The target was NsrR, an HTH-type transcriptional regulator from Bacillota.

Target sequence: MQLLIQSGDLGPKWFHVALRAIVLMAESKELLKSNVIAETLGEDATFIRKMLAKLAEQDYVQAHSGRYGGYCLNKTPAQITMQDIYKVLGNDNETPYWSVPSTGSERFISMVIAKAEKTFQSVLADYTIQDILENRSQ

Starting minibinder sequence: QFEFDIDDSEDAEYDLRRKLDQFLRLIELLRENPKGGGASLEFISYAFSMFRYFKQVLRKLARALSQ

Co-folded model of the target and the binder:
Amino acid sequence: MQLLIQSGDLGPKWFHVALRAIVLMAESKELLKSNVIAETLGEDATFIRKMLAKLAEQDYVQAHSGRYGGYCLNKTPAQITMQDIYKVLGNDNETPYWSVPSTGSERFISMVIAKAEKTFQSVLADYTIQDILENRSQ
Amino acid sequence: QFEFDIDDSEDAEYDLRRKLDQFLRLIELLRENPKGGGASLEFISYAFSMFRYFKQVLRKLARALSQ
């Protein structure tokens, strides 16, 4: 599928899918199984499980085992910024290109990318999952 | 709509400045949509996709300049 990962990250739309999955869990009164999340979002089940595992590793979600188990948020929507999710699921492979000794032009471009990355993340830090939930009600 | 491309121009510094301008416009759009009215999941998703594409373009430019 043309949406598959090309650079060793979770895929070109992983951030969108992650935000949708978190919103789905935030809106649910019950635990959600990974296959239910994947089916609801129209996404690959393996991709969803990998994403949930990373979020659980950093305590953003909690996994409950058993027949009635599933996933839920481990923090309130207001405690989770979009930057938090970006950082947990972000792929550091996007930076190795400029970590190697390079020409002056390459160093300058690497500095531009690093500044752009910091700037983008600073904007993401201004938004919480609660903000997304409130925007959807409009 | 954002449009990112690699110019065939031999002036790599000029092309890089144009790409930076495109990114700054993306950031400006994100900041103009404060909490509530602008925090749509769809808008953030497009902004992320454009930012990811912007970084890919810059990496291609950096590689071309190193060769």

Every structure and every effect on binding described here came from computational prediction, and none was measured.

Round 1 made the binder substitutions G38R/F48L/K55R, all in its second helix. G38 had no steady partner, while F48 lay against the target's aromatic W14, F15, Y86 and F120. K55 hydrogen-bonded to target Y86, touched I113 and formed salt bridges with E94 and E117. Predicted binding was weaker, so the starting design remained the baseline. The variant could not be placed reliably. Leucine may have filled the aromatic patch less well, but the three effects could not be separated.

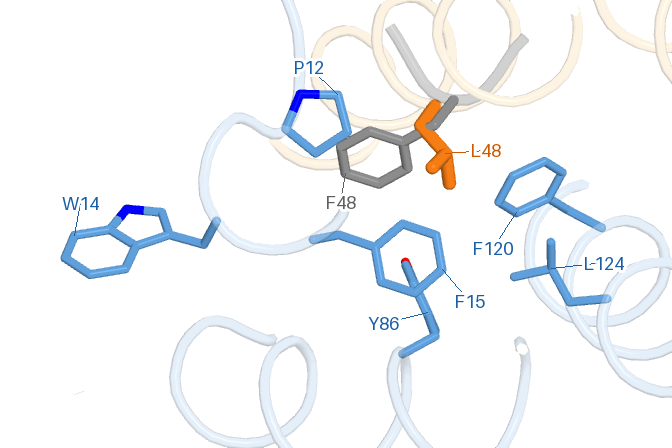
Binder F48L near target W14, F15, Y86 and F120, with the old side chain in gray, the new one in orange and target residues in blue. Here and below, any dashes link polar atoms that lie close in one sampled model; the text counts only contacts that most of the models share.

Round 2 tried L30M/R31W/R52H/R59W. In the binder's first helix, L30 and R31 touched target V123 and hydrogen-bonded to Y127 and S122, respectively, L30 through its backbone. In the second, R52 and R59 paired with target D9 and E94. This combination reduced predicted binding and left the binder's position uncertain. Removing arginines opposite acidic residues was one plausible cost.

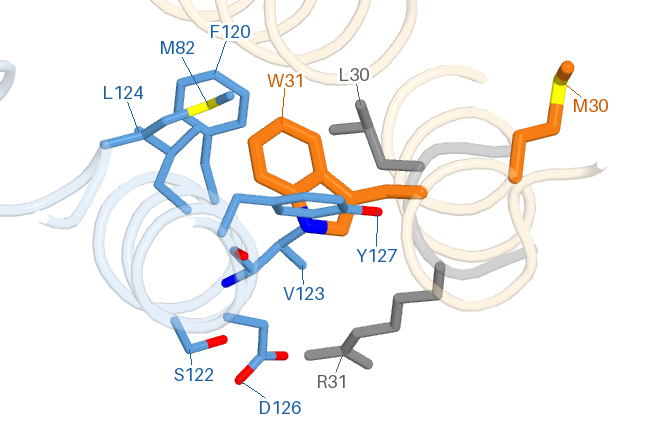
Binder R31W and L30M, overlaid on the baseline pose, near target S122, V123 and Y127.

In round 3, S45A/A62R changed a serine that hydrogen-bonded to target H16 and an alanine that rested on target I109. Predicted binding fell, and no trustworthy complex emerged. Alanine has no hydroxyl to offer a histidine, and arginine needs far more room than alanine, but neither substitution was tested alone.

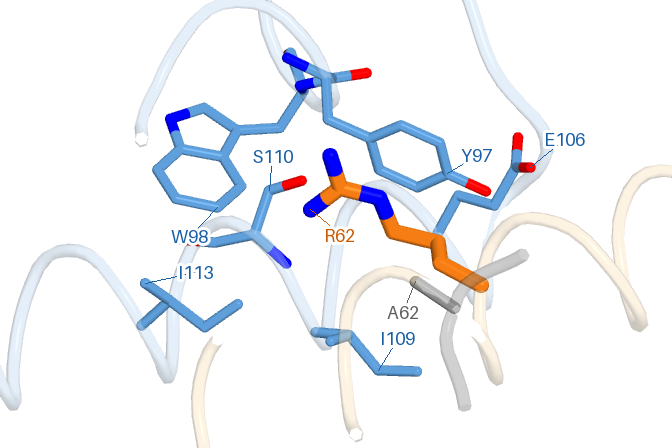
Binder A62R, superimposed on the baseline pose, near target E106, I109 and S110.

Round 4 brought L16I/G37N/R52K/L58T. Binder L16 and L58 contacted target F108 and I113, respectively, loop residue G37 grazed target N135, and R52 met target D9 and P12. The result was weaker predicted binding, with no dependable new contacts to examine. The small, polar threonine may have been a poor partner for the hydrophobic I113.

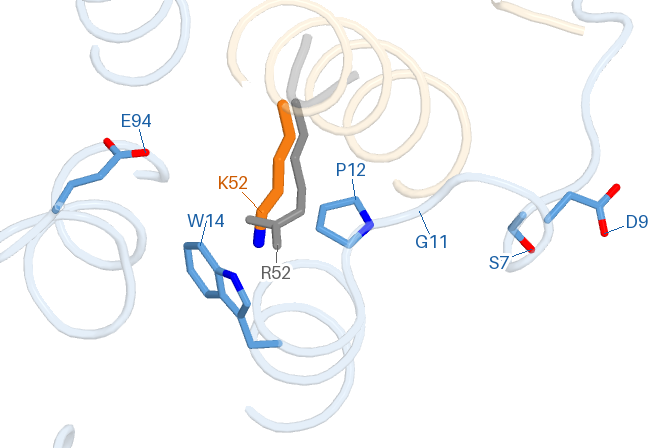
Binder R52K near target D9, P12, W14 and E94.

Round 5 tested G38R/F48L, changing the uninvolved glycine and the phenylalanine in the target's aromatic patch while keeping binder K55. Predicted binding was reduced, and the docking was unresolved. K55R was therefore not needed for a loss like that of round 1, although the roles of the other two substitutions remained entangled.

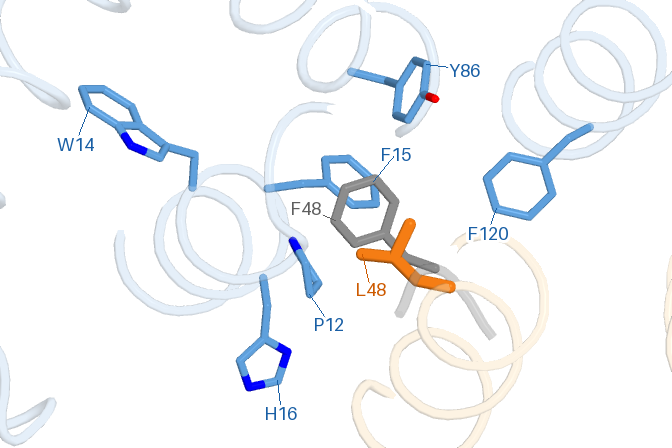
Binder F48L among target W14, F15, H16, Y86 and F120.

Round 6 combined F23L/R59Y/A62Y/S66H. Binder F23, in the first helix, covered target A116, T119 and F120. Toward the end of the second helix, R59 paired with target E94, A62 touched I109 and S66 hydrogen-bonded to E106. The variant was predicted to bind more weakly and had no reliable placement. Losing the F23 ring or disturbing the polar contacts could each have contributed.

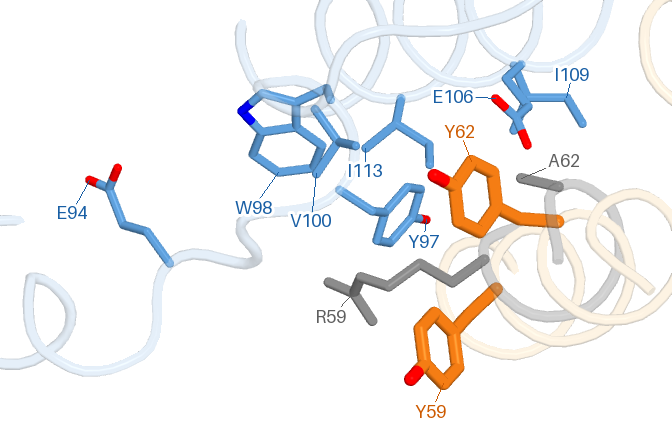
Binder A62Y and R59Y near target E94, Y97, E106 and I109.

In round 7, F51L/K55R altered neighboring turns of the second helix. F51 had lain on target A116, E117 and F120, and K55 had reached target Y86, E94, I113 and E117. Predicted binding declined. Without a credible complex, the cause stayed open, though changing both partners of E117 together may have unsettled this region.

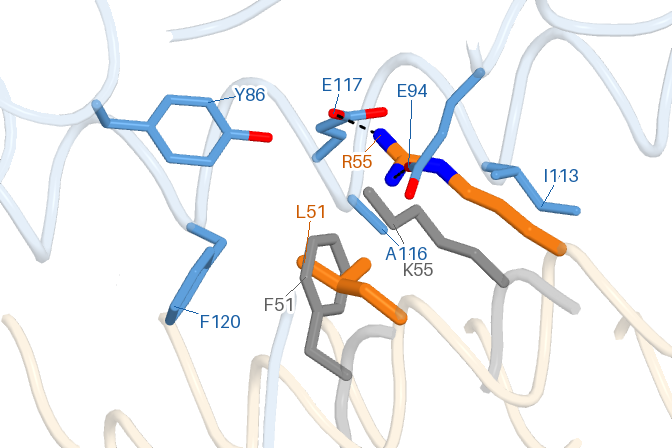
Binder K55R and F51L near target Y86, E94, E117 and F120.

Round 8 introduced L20Y/G37S/F54L. Binder L20 and G37 only brushed target V112 and N135, respectively, whereas F54 sat against target A116. Predicted binding was essentially unchanged, and the baseline was kept. Y20 just reached target A116, S37 and L54 had no steady partners, and binder R59 gained contact with target Y97. Small gains and losses may have canceled.

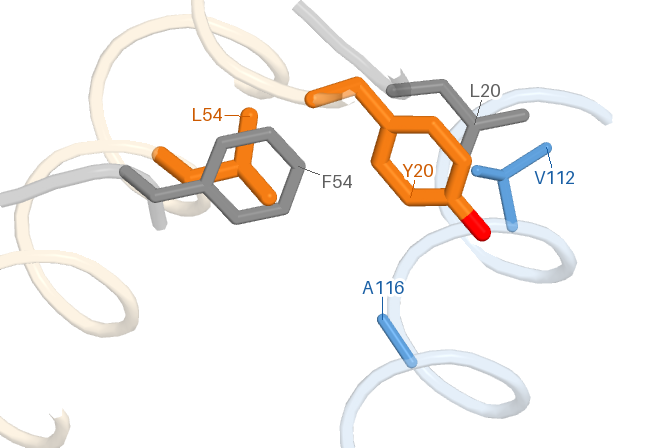
Binder L20Y and F54L beside target V112 and A116.

Round 9 made F23A/K35R/R59S. F23 had covered the target's A116, T119 and F120, and R59 had paired with its E94. From the binder's central loop, K35 had formed a salt bridge with target D131 and a hydrogen bond to the D126 backbone. Predicted binding came out weaker, with the arrangement uncertain. Arginine preserved the loop's charge, so the lost ring and the lost E94 partner seemed likelier causes.

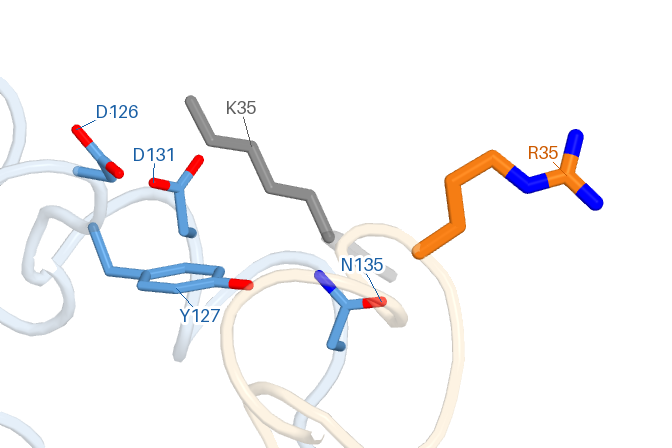
Binder K35R near target D126, Y127, D131 and N135.

Round 10, F23T/K35R/I44M, changed the same phenylalanine and lysine, together with a second-helix isoleucine that touched target M82. Predicted binding was reduced, and the binder could not be positioned with confidence. Every smaller replacement for F23 had accompanied a loss, suggesting that its broad hydrophobic surface mattered, although other substitutions always came with it.

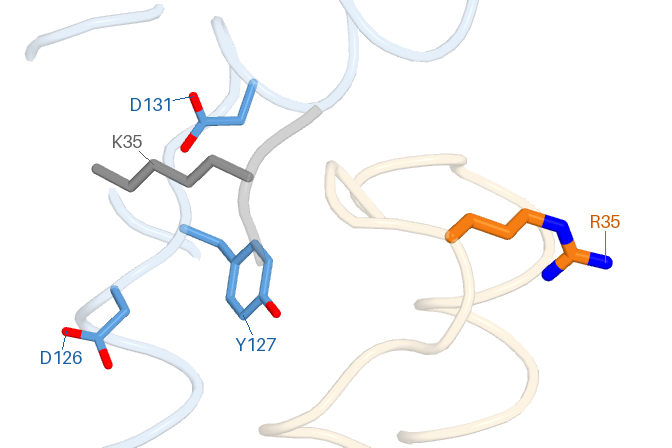
Binder K35R, laid over the baseline pose, beside target D126, Y127 and D131.

Round 11 tested D15K/G38R/A62R. Neither D15, in the first helix, nor G38 had a steady target contact, and A62 rested on target I109. Predicted binding was stronger, and this design became the baseline. R62 kept the I109 contact, touched target E106, hydrogen-bonded to S110 and formed a salt bridge with E94. K15 still had no partner, and R38 merely skimmed target Y127. Meanwhile, binder R52, K55 and S66 lost their polar links to target D9, E94 and E106, respectively.

Arginine can lay its long stem on a hydrophobic residue while its charged tip reaches polar ones, which made R62 an appealing explanation. Yet A62R and G38R had both appeared in losing combinations, so the accompanying substitutions evidently mattered.

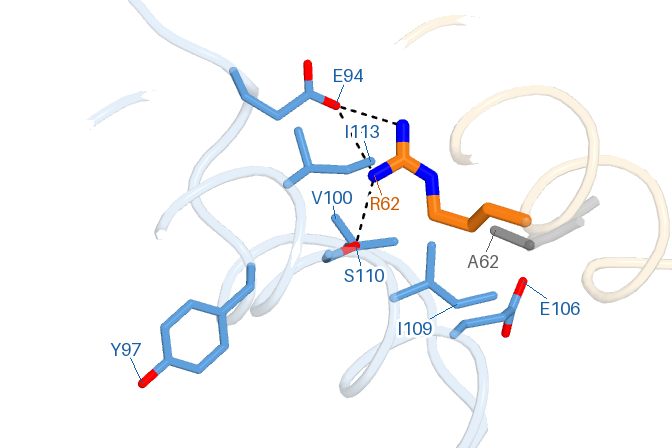
Binder A62R near target E94, E106, I109 and S110.

Round 12 applied F23M/L41Y/L58W to that baseline. Binder F23 touched target A116 and F120; L41 nestled among target H16, L19, R20 and I132; and L58 met target V112 and I113. Predicted binding was far weaker, and no convincing pose was found. Large rings may have crowded sites that fitted leucine, while position 23 again lost its own ring.

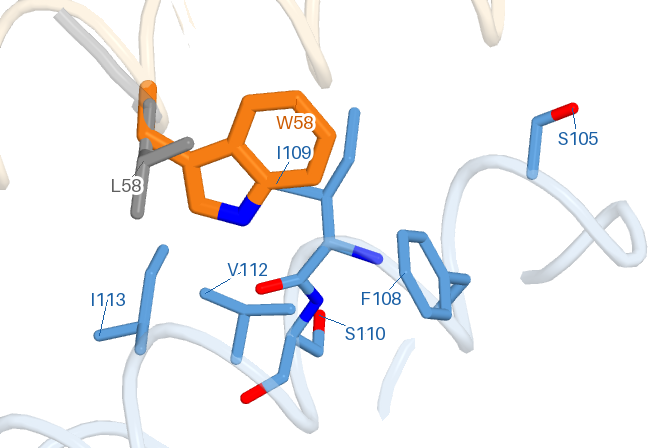
Binder L58W, overlaid on the baseline pose, near target I109, V112 and I113.

In round 13 came R38K/L61V/L65N, all in the second helix. R38 grazed target Y127, L61 leaned on target I109, and L65 lightly touched target S105, E106 and I109. Predicted binding dropped sharply, leaving the geometry unresolved. Those modest contacts did not explain so large a loss. Valine and asparagine suit helices less well than leucine, so the binder's end may have become less stable.

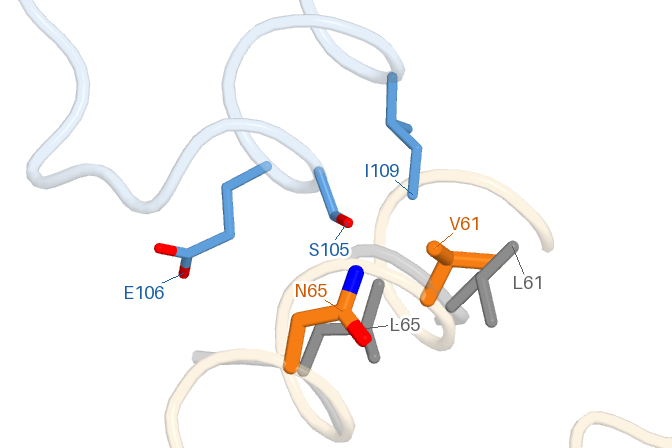
Binder L65N and L61V, superimposed on the baseline pose, near target S105, E106 and I109.

Round 14 paired two substitutions, L20Y/F51L. In the baseline, L20 had no steady partner, and F51 contacted target A116, E117 and F120. Predicted binding improved, and both were carried forward. The binder shifted, with Y20 settling on target V112 and A116, and L51 retaining A116 and E117. Binder L16, K35 and I44 gained contacts with target I109, D126 and F120, respectively, while binder A39 left target Y127 and L41 left target L19 and I132.

Adding bulk to one helix and trimming the other may have let the binder seat differently. Neither substitution had brought a gain in its earlier company, so the credit belonged to the pair on this baseline.

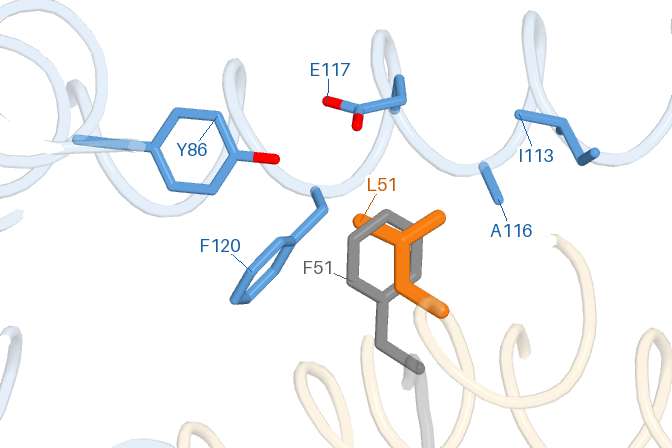
Binder F51L, with the old binder laid onto the new pose, near target A116, E117 and F120.

Round 15 made S9P/G37S/S49T at positions with only glancing contacts: binder S9 with target S105, G37 with target N135 and Q138, and S49 with target D9 and G11. Stronger predicted binding made this the new baseline. The new residues still only brushed the target. Elsewhere, binder F4 gained target I109, Y20 gained K115, and L30 exchanged its backbone hydrogen bond to Y127 for packing. Binder I27 and R31 lost target F120 and V123, respectively. The local contacts offered no clear explanation, though the substitutions may have adjusted the backbone.

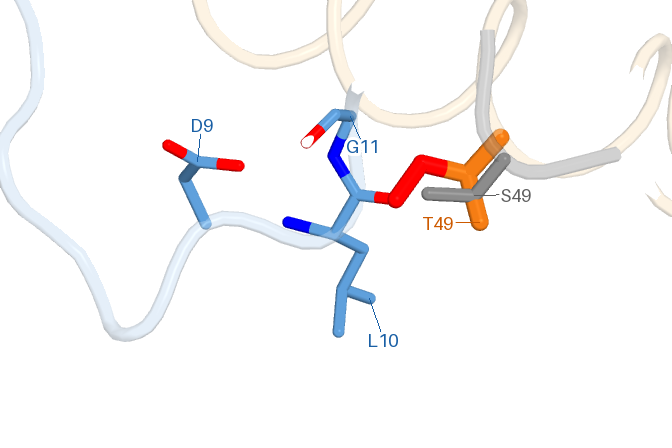
Binder S49T beside target D9, L10 and G11.

Round 16 tried E13L/L41F/R59L. Binder E13 lay on target F108, L41 now touched target L4 and M82, and R59 scarcely reached target E94. Predicted binding was reduced, so the baseline stood. L13 spread across target S105, F108 and I109, F41 added target I132, and L59 had no steady partner. Binder I27 and R31 regained contacts, but F4 lost target S105 and I109, and Y20 lost K115. The added hydrophobic packing may have displaced useful contacts nearby.

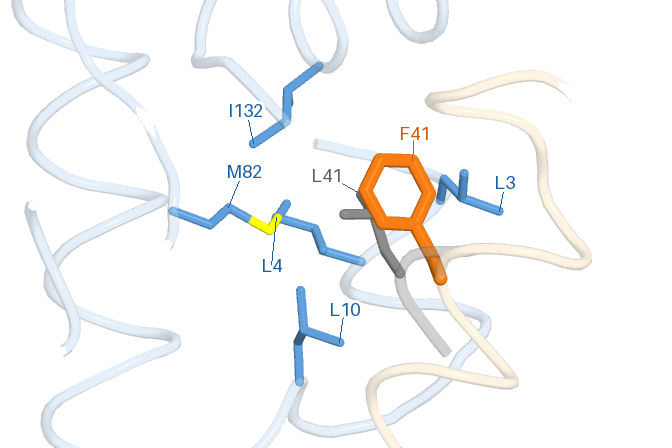
Binder L41F near target L4, M82 and I132.

In round 17, L30I/F48Y replaced a leucine on target V123 and Y127 and a phenylalanine among target P12, W14, F15, Y86 and F120. Predicted binding stayed about the same, and neither substitution was kept. I30 held the same partners, while Y48 traded target W14 and F15 for G11. Both sites seemed to tolerate these similar side chains.

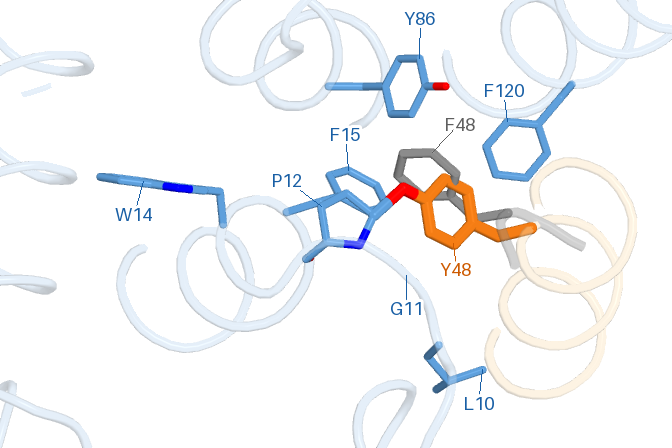
Binder F48Y near target G11, P12, W14, F15, Y86 and F120.

Round 18 combined F4Y/Y14R/F48L/K55R. Binder F4, ahead of the first helix, touched target S105 and I109, and Y14 had no steady partner. F48 occupied the aromatic patch, while K55 touched target I113 and paired with E117. Predicted binding improved, and all four substitutions were kept. Y4 retained only S105, R14 made no steady contact, L48 held target F15, Y86 and F120, and R55 preserved the lysine's interactions. Binder L30 recovered its backbone hydrogen bond to target Y127 and F54 gained I113, while binder I27 and S40 lost target V123 and Y127, respectively.

No single contact explained the gain. F48L and K55R had both been in the losing round 1 variant, so the shifted pose or their new companions may have changed what these positions could accept.

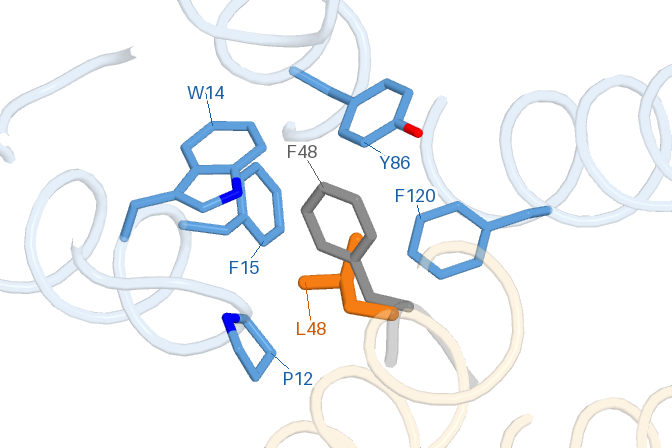
Binder F48L near target P12, W14, F15, Y86 and F120.

The round 18 design was the best overall, with far stronger predicted binding than the start and a confidently modeled interface. It carried F4Y/S9P/Y14R/D15K/L20Y/G37S/G38R/F48L/S49T/F51L/K55R/A62R.

Final sequence: QFEYDIDDPEDAERKLRRKYDQFLRLIELLRENPKGSRASLEFISYALTMLRYFRQVLRKLRRALSQ

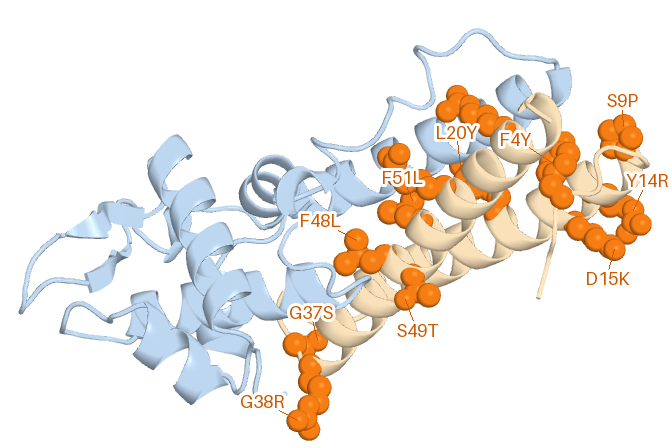
The whole final complex, with the target in pale blue, the binder in pale orange and side chains that differ from the start as orange spheres.

Taken together, the predictions favored two binder helices presenting a long hydrophobic face to the target helix running from S105 to L124. On the binder's first helix, L16, Y20, F23, I27 and L30 covered the target from F108 to Y127, with aromatic rings apparently suiting positions 20 and 23. On the second, I44, L48 and L51 surrounded target F120, while F54, L58 and L61 continued along I113, I109 and E106. Leucine sufficed at binder positions 48 and 51, but only in the later combinations.

The favored design also set long, positive side chains against the target's acids: binder K35 near D131, R55 with E117, and R62 with E106, although its first salt bridge had been to E94. Backbone hydrogen bonds from the binder's central loop region reached target N135, R136 and Q138.

The predictions disfavored combinations that removed the binder's F23 ring, put an aromatic residue at 41, replaced L58 with threonine or tryptophan, or exchanged L61 and L65 for poorer helix formers. Because every round changed several residues, these were tendencies of combinations, and a substitution from a losing round could still belong to a design with stronger predicted binding.